User: The target is a DUF1284 domain-containing protein from a Nitrospirota bacterium: MIKLRGHHLVCLHFFSGESFSEEFISNLRDIKKRANEGETINTGYQADDICKMCVYLKNKKCLYSENADIEIMNMDKTAMALLELKQNTNLKWQKISARLPSMFKDWYIKYCVECDWLNICRKNKEFLKLIAAF

The starting design is a 72-residue minibinder: NSPEELAEKRREELEEELFWYITYLYRLYRAIRRLERASGDRGERRRYRREIRELEEEIREYKRKLREALEQ

The predicted pose of the binder on its target:
Amino acid sequence: MIKLRGHHLVCLHFFSGESFSEEFISNLRDIKKRANEGETINTGYQADDICKMCVYLKNKKCLYSENADIEIMNMDKTAMALLELKQNTNLKWQKISARLPSMFKDWYIKYCVECDWLNICRKNKEFLKLIAAF
Amino acid sequence: NSPEELAEKRREELEEELFWYITYLYRLYRAIRRLERASGDRGERRRYRREIRELEEEIREYKRKLREALEQ
Repeated sequence: MIKLRGHHLVCLHFFSGESFSEEFISNLRDIKKRANEGETINTGYQADDICKMCVYLKNKKCLYSENADIEIMNMDKTAMALLELKQNTNLKWQKISARLPSMFKDWYIKYCVECDWLNICRKNKEFLKLIAAF
Repeated sequence: NSPEELAEKRREELEEELFWYITYLYRLYRAIRRLERASGDRGERRRYRREIRELEEEIREYKRKLREALEQ
């Protein structure tokens, strides 16, 4: 079972982990592979299996910036609302992927347009394909 | 640099400028929506009005760059 917080349900479709440690990237690739192979995803609002290898995780909080933990929690809530998911829900990655076209315009406008990782995500072909469909 | 390499570099530059022009248009749209929703809070409204002006300047610059690129 893979535990993923709300915004990771969206962003991990596009984020390569570029600029993070080799350990983080290796974990990210493993989780993506398991998800694509049909391992069950459990949803939540807290530090998850991706966060475990993140250099910014301290005491269960994201320290990327002064307000990062609060901002990420709000992103999680928005992601869950747009995907129409509740916490502690079990589902397959492909079901999440299928919901992206109906919610991604709102997500992109709210978060991606000013995201520090936009230059990484915009290298992803599916990211560009979703934007082109707006 | 071969003609093919120069054409590819130019295409990449055009694609990058177009991407950011569109991205900044969405930032502007978002700022306008936030200003409309900021009822009664003068500080919040002032912040969004400033953001809108700054975005319009950036958008004008990207628009200029795109026009120049398309005229080549």

How does it sit on the target?

Model: The structures and binding changes here are all computed predictions, not observations. The binder lays its first helix against the target's C-terminal helices. Its Phe19 and Trp20 rest on target Leu118, while its Glu16 forms a salt bridge with target Arg122. Binder Thr23 hydrogen-bonds to target Tyr108, and binder Tyr26 and Tyr29 meet target Ile109. The binder's Arg27 and Arg30 reach the target's backbone and Glu114.

User: What would you expect the binder swap Lys63→Arg to do to binding, if anything?

Model: Probably nothing: the mutant is predicted to bind about as well as the start, which remains the running best. Position 63 is on the binder's second helix, and in this pose neither positively charged side chain keeps a lasting contact with the target.

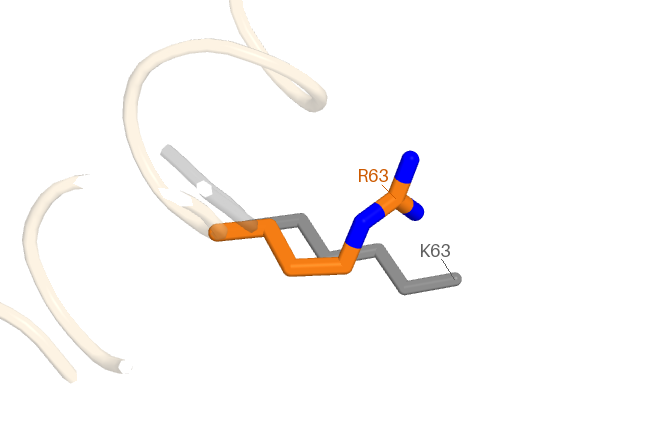
Lys63→Arg, with the old side chain gray and the new one orange; target residues, blue in these close-ups, are too distant to appear here. The close-ups each come from a single predicted structure, whose polar contacts are dashed; the text follows the consensus of the predictions, so the two can differ.

User: Is Arg30→Phe bad news for binding?

Model: Yes, predicted binding is far worse. On the first helix, Arg30 hydrogen-bonds to the backbone of target Ile109 and Lys110, lies against Ile109 and Glu114, and pairs with Glu114's charge. Phenylalanine cannot make those polar links, but the mutant has no reliable pose, so their loss is not established as the cause.

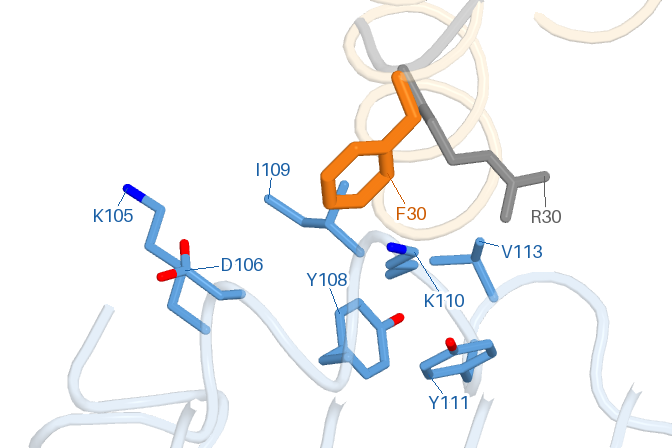
Arg30→Phe laid onto the earlier pose, near target Tyr108, Ile109, Lys110 and Val113.

User: Does Glu16→Asp + Phe19→His make this a weaker binder?

Model: Yes, a much weaker one in the prediction, with no dependable placement. Binder Glu16 pairs with target Arg122, and Phe19 lies against target Leu118 and Arg122. Aspartate shortens the acid's reach, and histidine is smaller and more polar than phenylalanine. Either swap could be responsible.

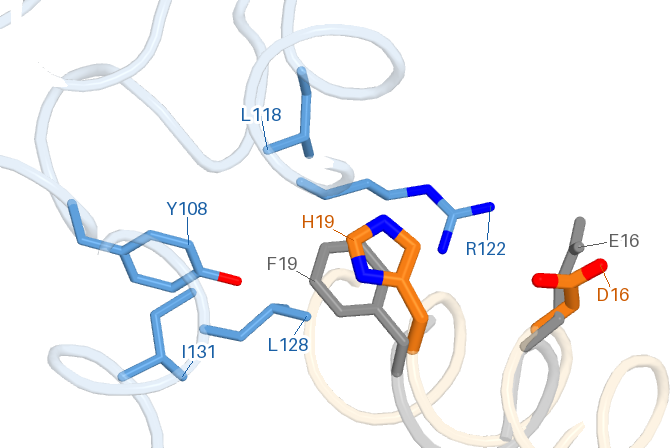
Glu16→Asp + Phe19→His laid onto the earlier pose, near target Leu118, Arg122, Leu128 and Ile131.

User: What should Arg27→Phe + Arg30→Tyr do to binding strength?

Model: Probably weaken it greatly. Binder Arg27 hydrogen-bonds to the backbone of target Val113 and touches Val113 and Glu114, one helical turn from Arg30. The mutant replaces both positive charges beside that target acid with aromatic rings, and its position becomes uncertain. This pair alone cannot show which swap does the damage.

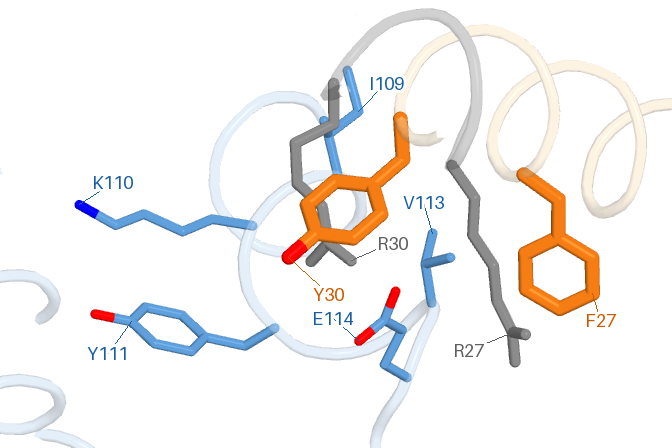
Arg27→Phe + Arg30→Tyr beside target Ile109, Lys110, Val113 and Glu114.

User: Would Arg64→Ala be bad news?

Model: Neither good nor bad, as modelled. This second-helix position has no steady hold on the target with either side chain. Binder Trp20 picks up a contact with target Asn119, without evident benefit, and the start stays the running best.

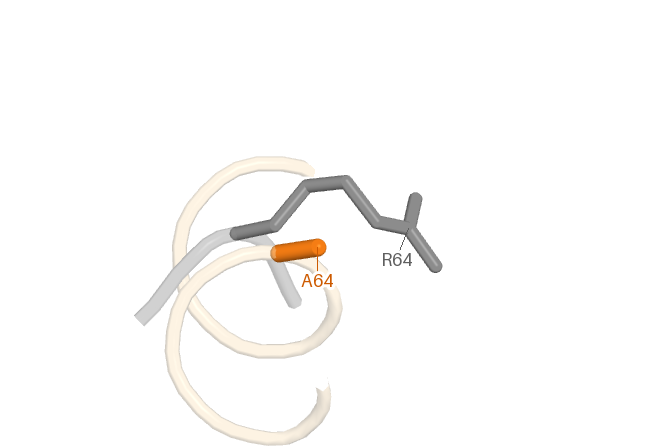
Arg64→Ala, with no target residue near enough to draw.

User: Is the binder weaker with Tyr26→Gln + Arg30→Asn?

Model: Yes, it is predicted to be far weaker. Binder Tyr26 nestles against target Tyr108, Ile109 and Phe134, a largely hydrophobic patch that glutamine may cover poorly. Asparagine also lacks Arg30's reach and charge. No trustworthy pose emerges, and the two effects cannot be separated.

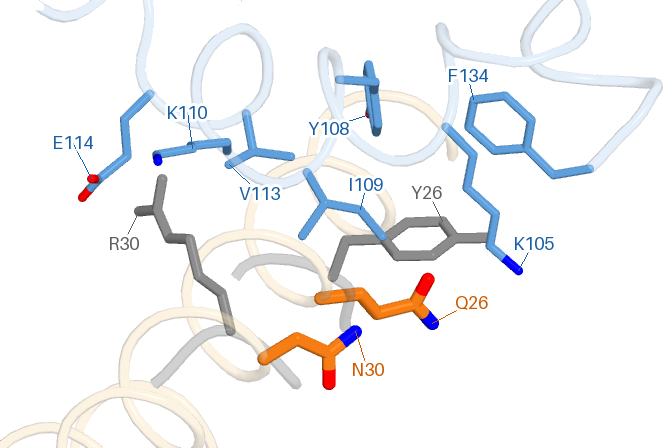
Tyr26→Gln + Arg30→Asn laid onto the earlier pose, near target Tyr108, Ile109, Glu114 and Phe134.

User: What do you expect from Tyr26→His + Arg27→Gln?

Model: Probably much weaker binding. Histidine offers a smaller, more polar ring to the patch around target Tyr108, while glutamine is neutral and may not reach the target's Val113 backbone as Arg27 does. Both explanations are inferences, since the mutant cannot be placed with confidence.

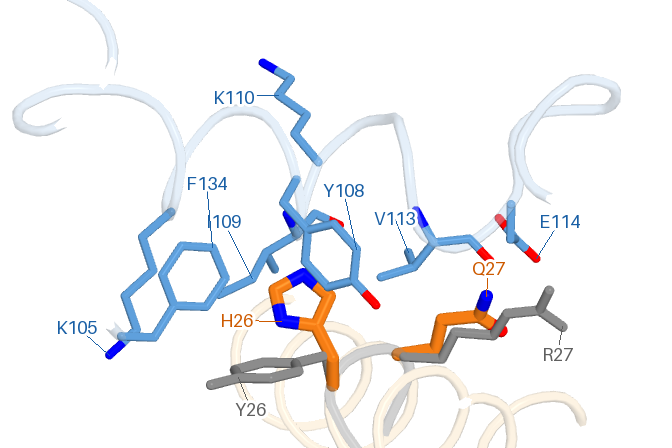
Tyr26→His + Arg27→Gln laid onto the earlier pose, near target Tyr108, Val113, Glu114 and Phe134.

User: Is Glu16→Trp + Tyr29→Arg bad news for the binder?

Model: Yes, computed binding falls sharply, and the pose is unresolved. Tryptophan cannot keep Glu16's salt bridge to target Arg122, and arginine puts a charge where Tyr29's ring meets target Ile109. Either loss might matter.

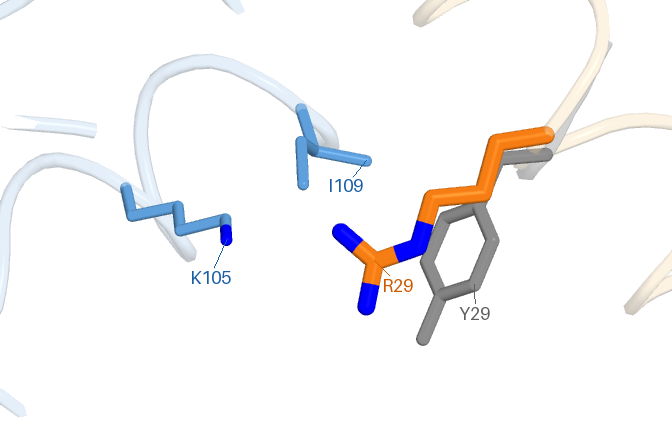
The Tyr29→Arg swap beside target Lys105 and Ile109.

User: Does Arg30→Ala make a weaker binder?

Model: Yes, far weaker by prediction, with no settled pose. Alanine gives up Arg30's backbone hydrogen bonds and its salt bridge to target Glu114, and its lone methyl group probably offers target Ile109 too little in return.

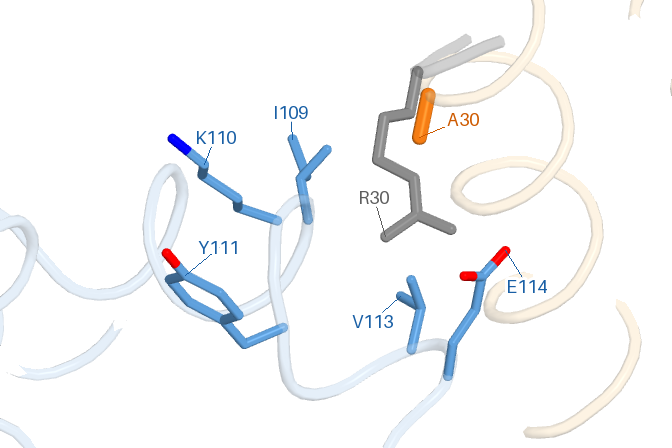
Arg30→Ala beside target Ile109, Lys110 and Glu114.

User: What would Arg27→Met do to binding, if anything?

Model: Probably weaken it severely. Methionine is long and flexible, but its side chain can neither donate Arg27's hydrogen bond to the target's Val113 backbone nor complement Glu114's charge. The mutant finds no convincing placement, which suggests that length alone is not enough here.

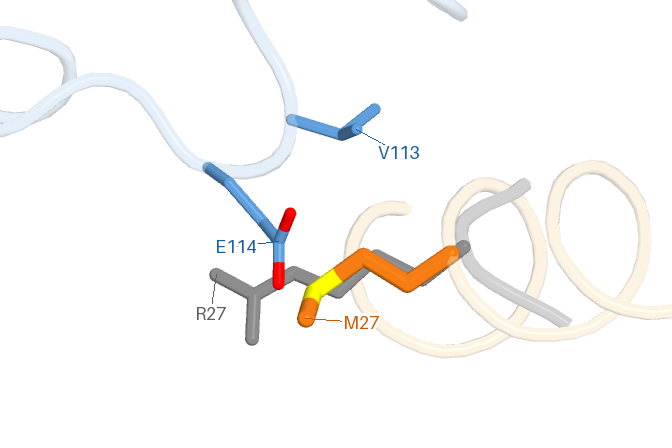
Arg27→Met laid onto the earlier pose, near target Val113 and Glu114.

User: Is Tyr26→Gly bad news?

Model: Yes, modelled binding is far worse, and the start is still the running best. Glycine removes the whole side chain that meets target Tyr108, Ile109 and Phe134, and it may also loosen the binder's helix. With no reliable pose, either explanation remains plausible.

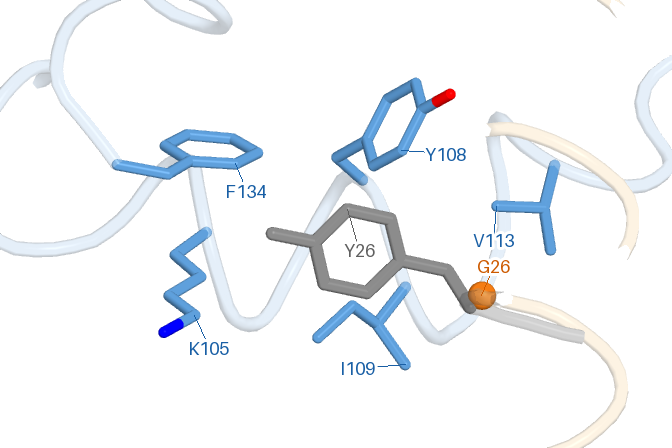
Tyr26→Gly laid onto the earlier pose, near target Tyr108, Ile109 and Phe134.

User: Does Arg30→Tyr make this a weaker binder?

Model: Not weaker; it is predicted to be far stronger, in fact, and becomes the running best. Tyr30 keeps only the packing against target Ile109, giving up arginine's hydrogen bonds and salt bridge, and the pose shifts. Binder Glu15 gains a salt bridge to target Lys125, Glu16 now lies against target Arg122, and Trp20 reaches target Asn119. Binder Tyr29 leaves target Ile109, and binder Glu51 no longer sits near the like charge of target Glu114.

The benefit may therefore come from reseating the whole interface. The contacts do not explain why tyrosine succeeds where phenylalanine fails, since its hydroxyl shows no hydrogen bond to the target.

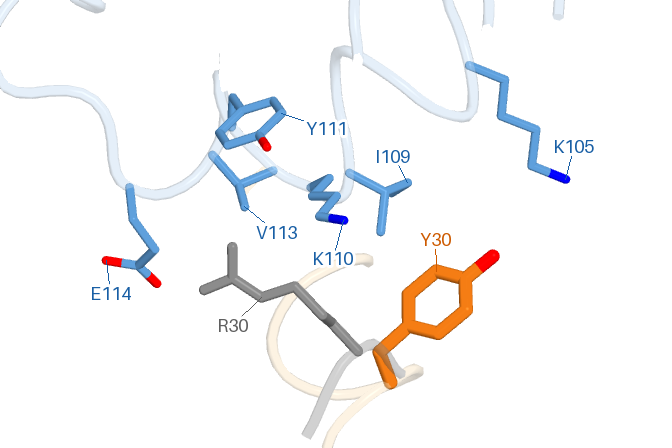
Arg30→Tyr beside target Lys105, Ile109, Lys110 and Glu114.

User: On that design, what should Arg27→Ile + Lys63→Gly do?

Model: Probably weaken binding a great deal. In the running best, binder Arg27 holds the target's Val113 backbone and forms a salt bridge with Glu114. Binder Lys63 now touches target Ala132 and Phe134 and hydrogen-bonds to the latter's backbone. Neither replacement side chain can make those polar links, and the pose becomes doubtful. The earlier methionine mutant makes position 27 a suspect, but losing Lys63 could also contribute.

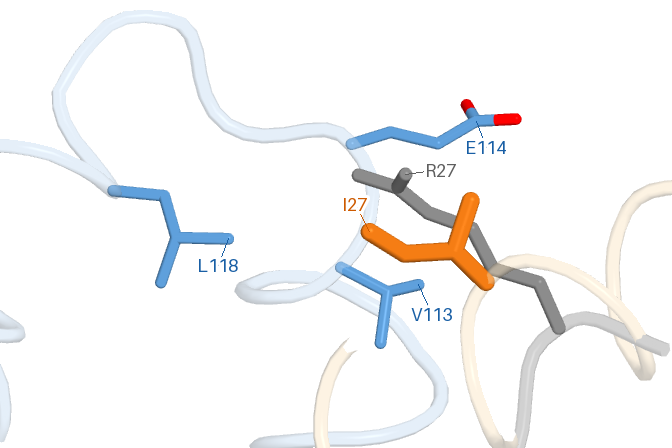
The Arg27→Ile swap beside target Val113, Glu114 and Leu118.

User: Would Phe19→Tyr be bad news for binding?

Model: Yes, the predicted loss is large, so Phe19 stays. Its ring now sits among target Leu118, Arg122, Phe127, Leu128 and Ile131. An added hydroxyl may crowd this mostly hydrophobic pocket or be buried without a partner, though there is no firm pose to show which.

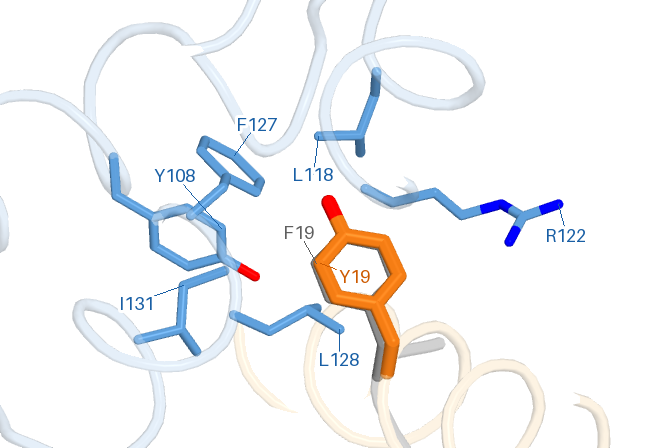
Phe19→Tyr among target Leu118, Arg122, Phe127, Leu128 and Ile131.

User: Is the binder weaker with Tyr30→Leu + Ala31→Tyr?

Model: No, it is expected to be stronger, and both swaps pass into the new running best. Leu30 rests on target Ile109 as Tyr30 does, a natural pairing of hydrophobic side chains. Neighboring position 31 makes no lasting target contact before or after, and binder Arg67 loses its packing against target Ala132. These contacts do not account for the gain, and neither swap can take the credit alone.

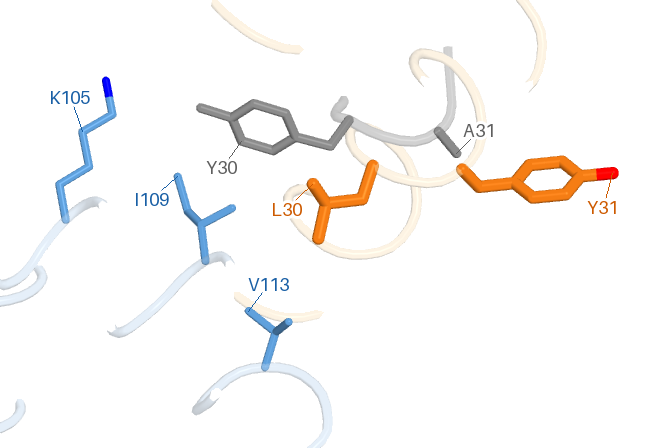
Tyr30→Leu + Ala31→Tyr with target Lys105, Ile109 and Val113.

User: What would you expect Ile52→Arg + Glu56→Asp to do?

Model: Probably nothing: computed binding is about the same, and the running best is unchanged. Both positions lie on the binder's second helix and have no persistent contact with the target in either design, which likely explains the tolerance.

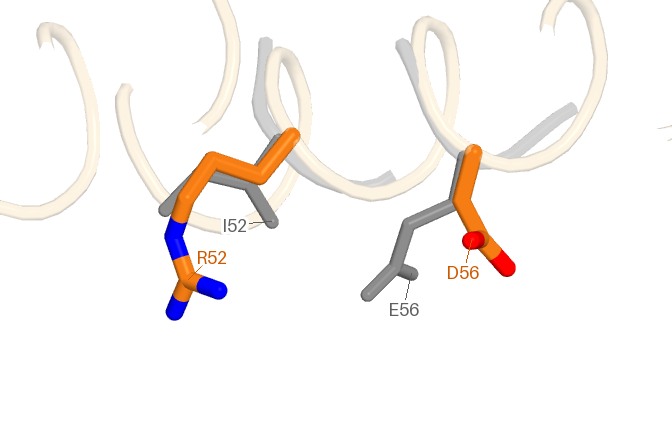
Ile52→Arg + Glu56→Asp, with no target residue near enough to draw.

User: Which design comes out best overall?

Model: The one carrying Arg30→Leu + Ala31→Tyr relative to the start, reached by way of Tyr30. It is predicted to bind far better than the starting design, with a confidently modelled interface.

Its sequence is: NSPEELAEKRREELEEELFWYITYLYRLYLYIRRLERASGDRGERRRYRREIRELEEEIREYKRKLREALEQ

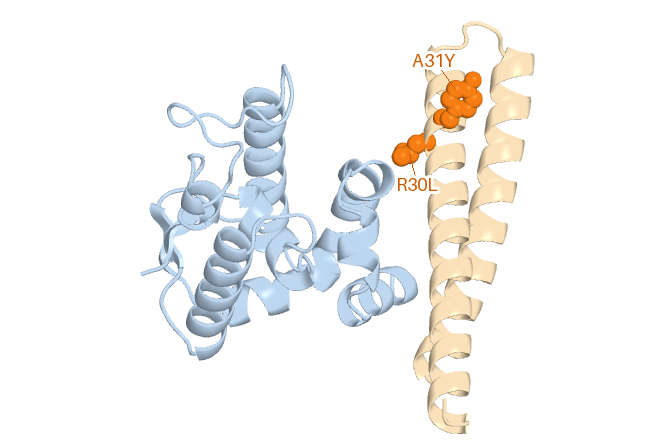
The final complex, with the target pale blue, the binder pale orange and the side chains that differ from the start as orange spheres.

User: What does this target want from a binder?

Model: The predictions favor a first helix with an aromatic core: Phe19 in the pocket around target Leu118, Phe127 and Ile131, Trp20 alongside, and Tyr26 against target Tyr108, Ile109 and Phe134. Polar contacts frame that core, with binder Arg27 engaging target Val113 and Glu114, Thr23 bonding to target Tyr108, and Glu15 and Glu16 pairing with target Lys125 and Arg122. At binder position 30 they favor tyrosine, or leucine together with Tyr31, against target Ile109. On the second helix, Lys63, Leu66, Arg67 and Leu70 meet the target between Leu128 and Phe134, though their individual contributions in this pose are untested.

The predictions argue against adding a hydroxyl to Phe19, stripping away Tyr26's side chain, trading Arg27 for a neutral residue, or placing alanine or phenylalanine at position 30.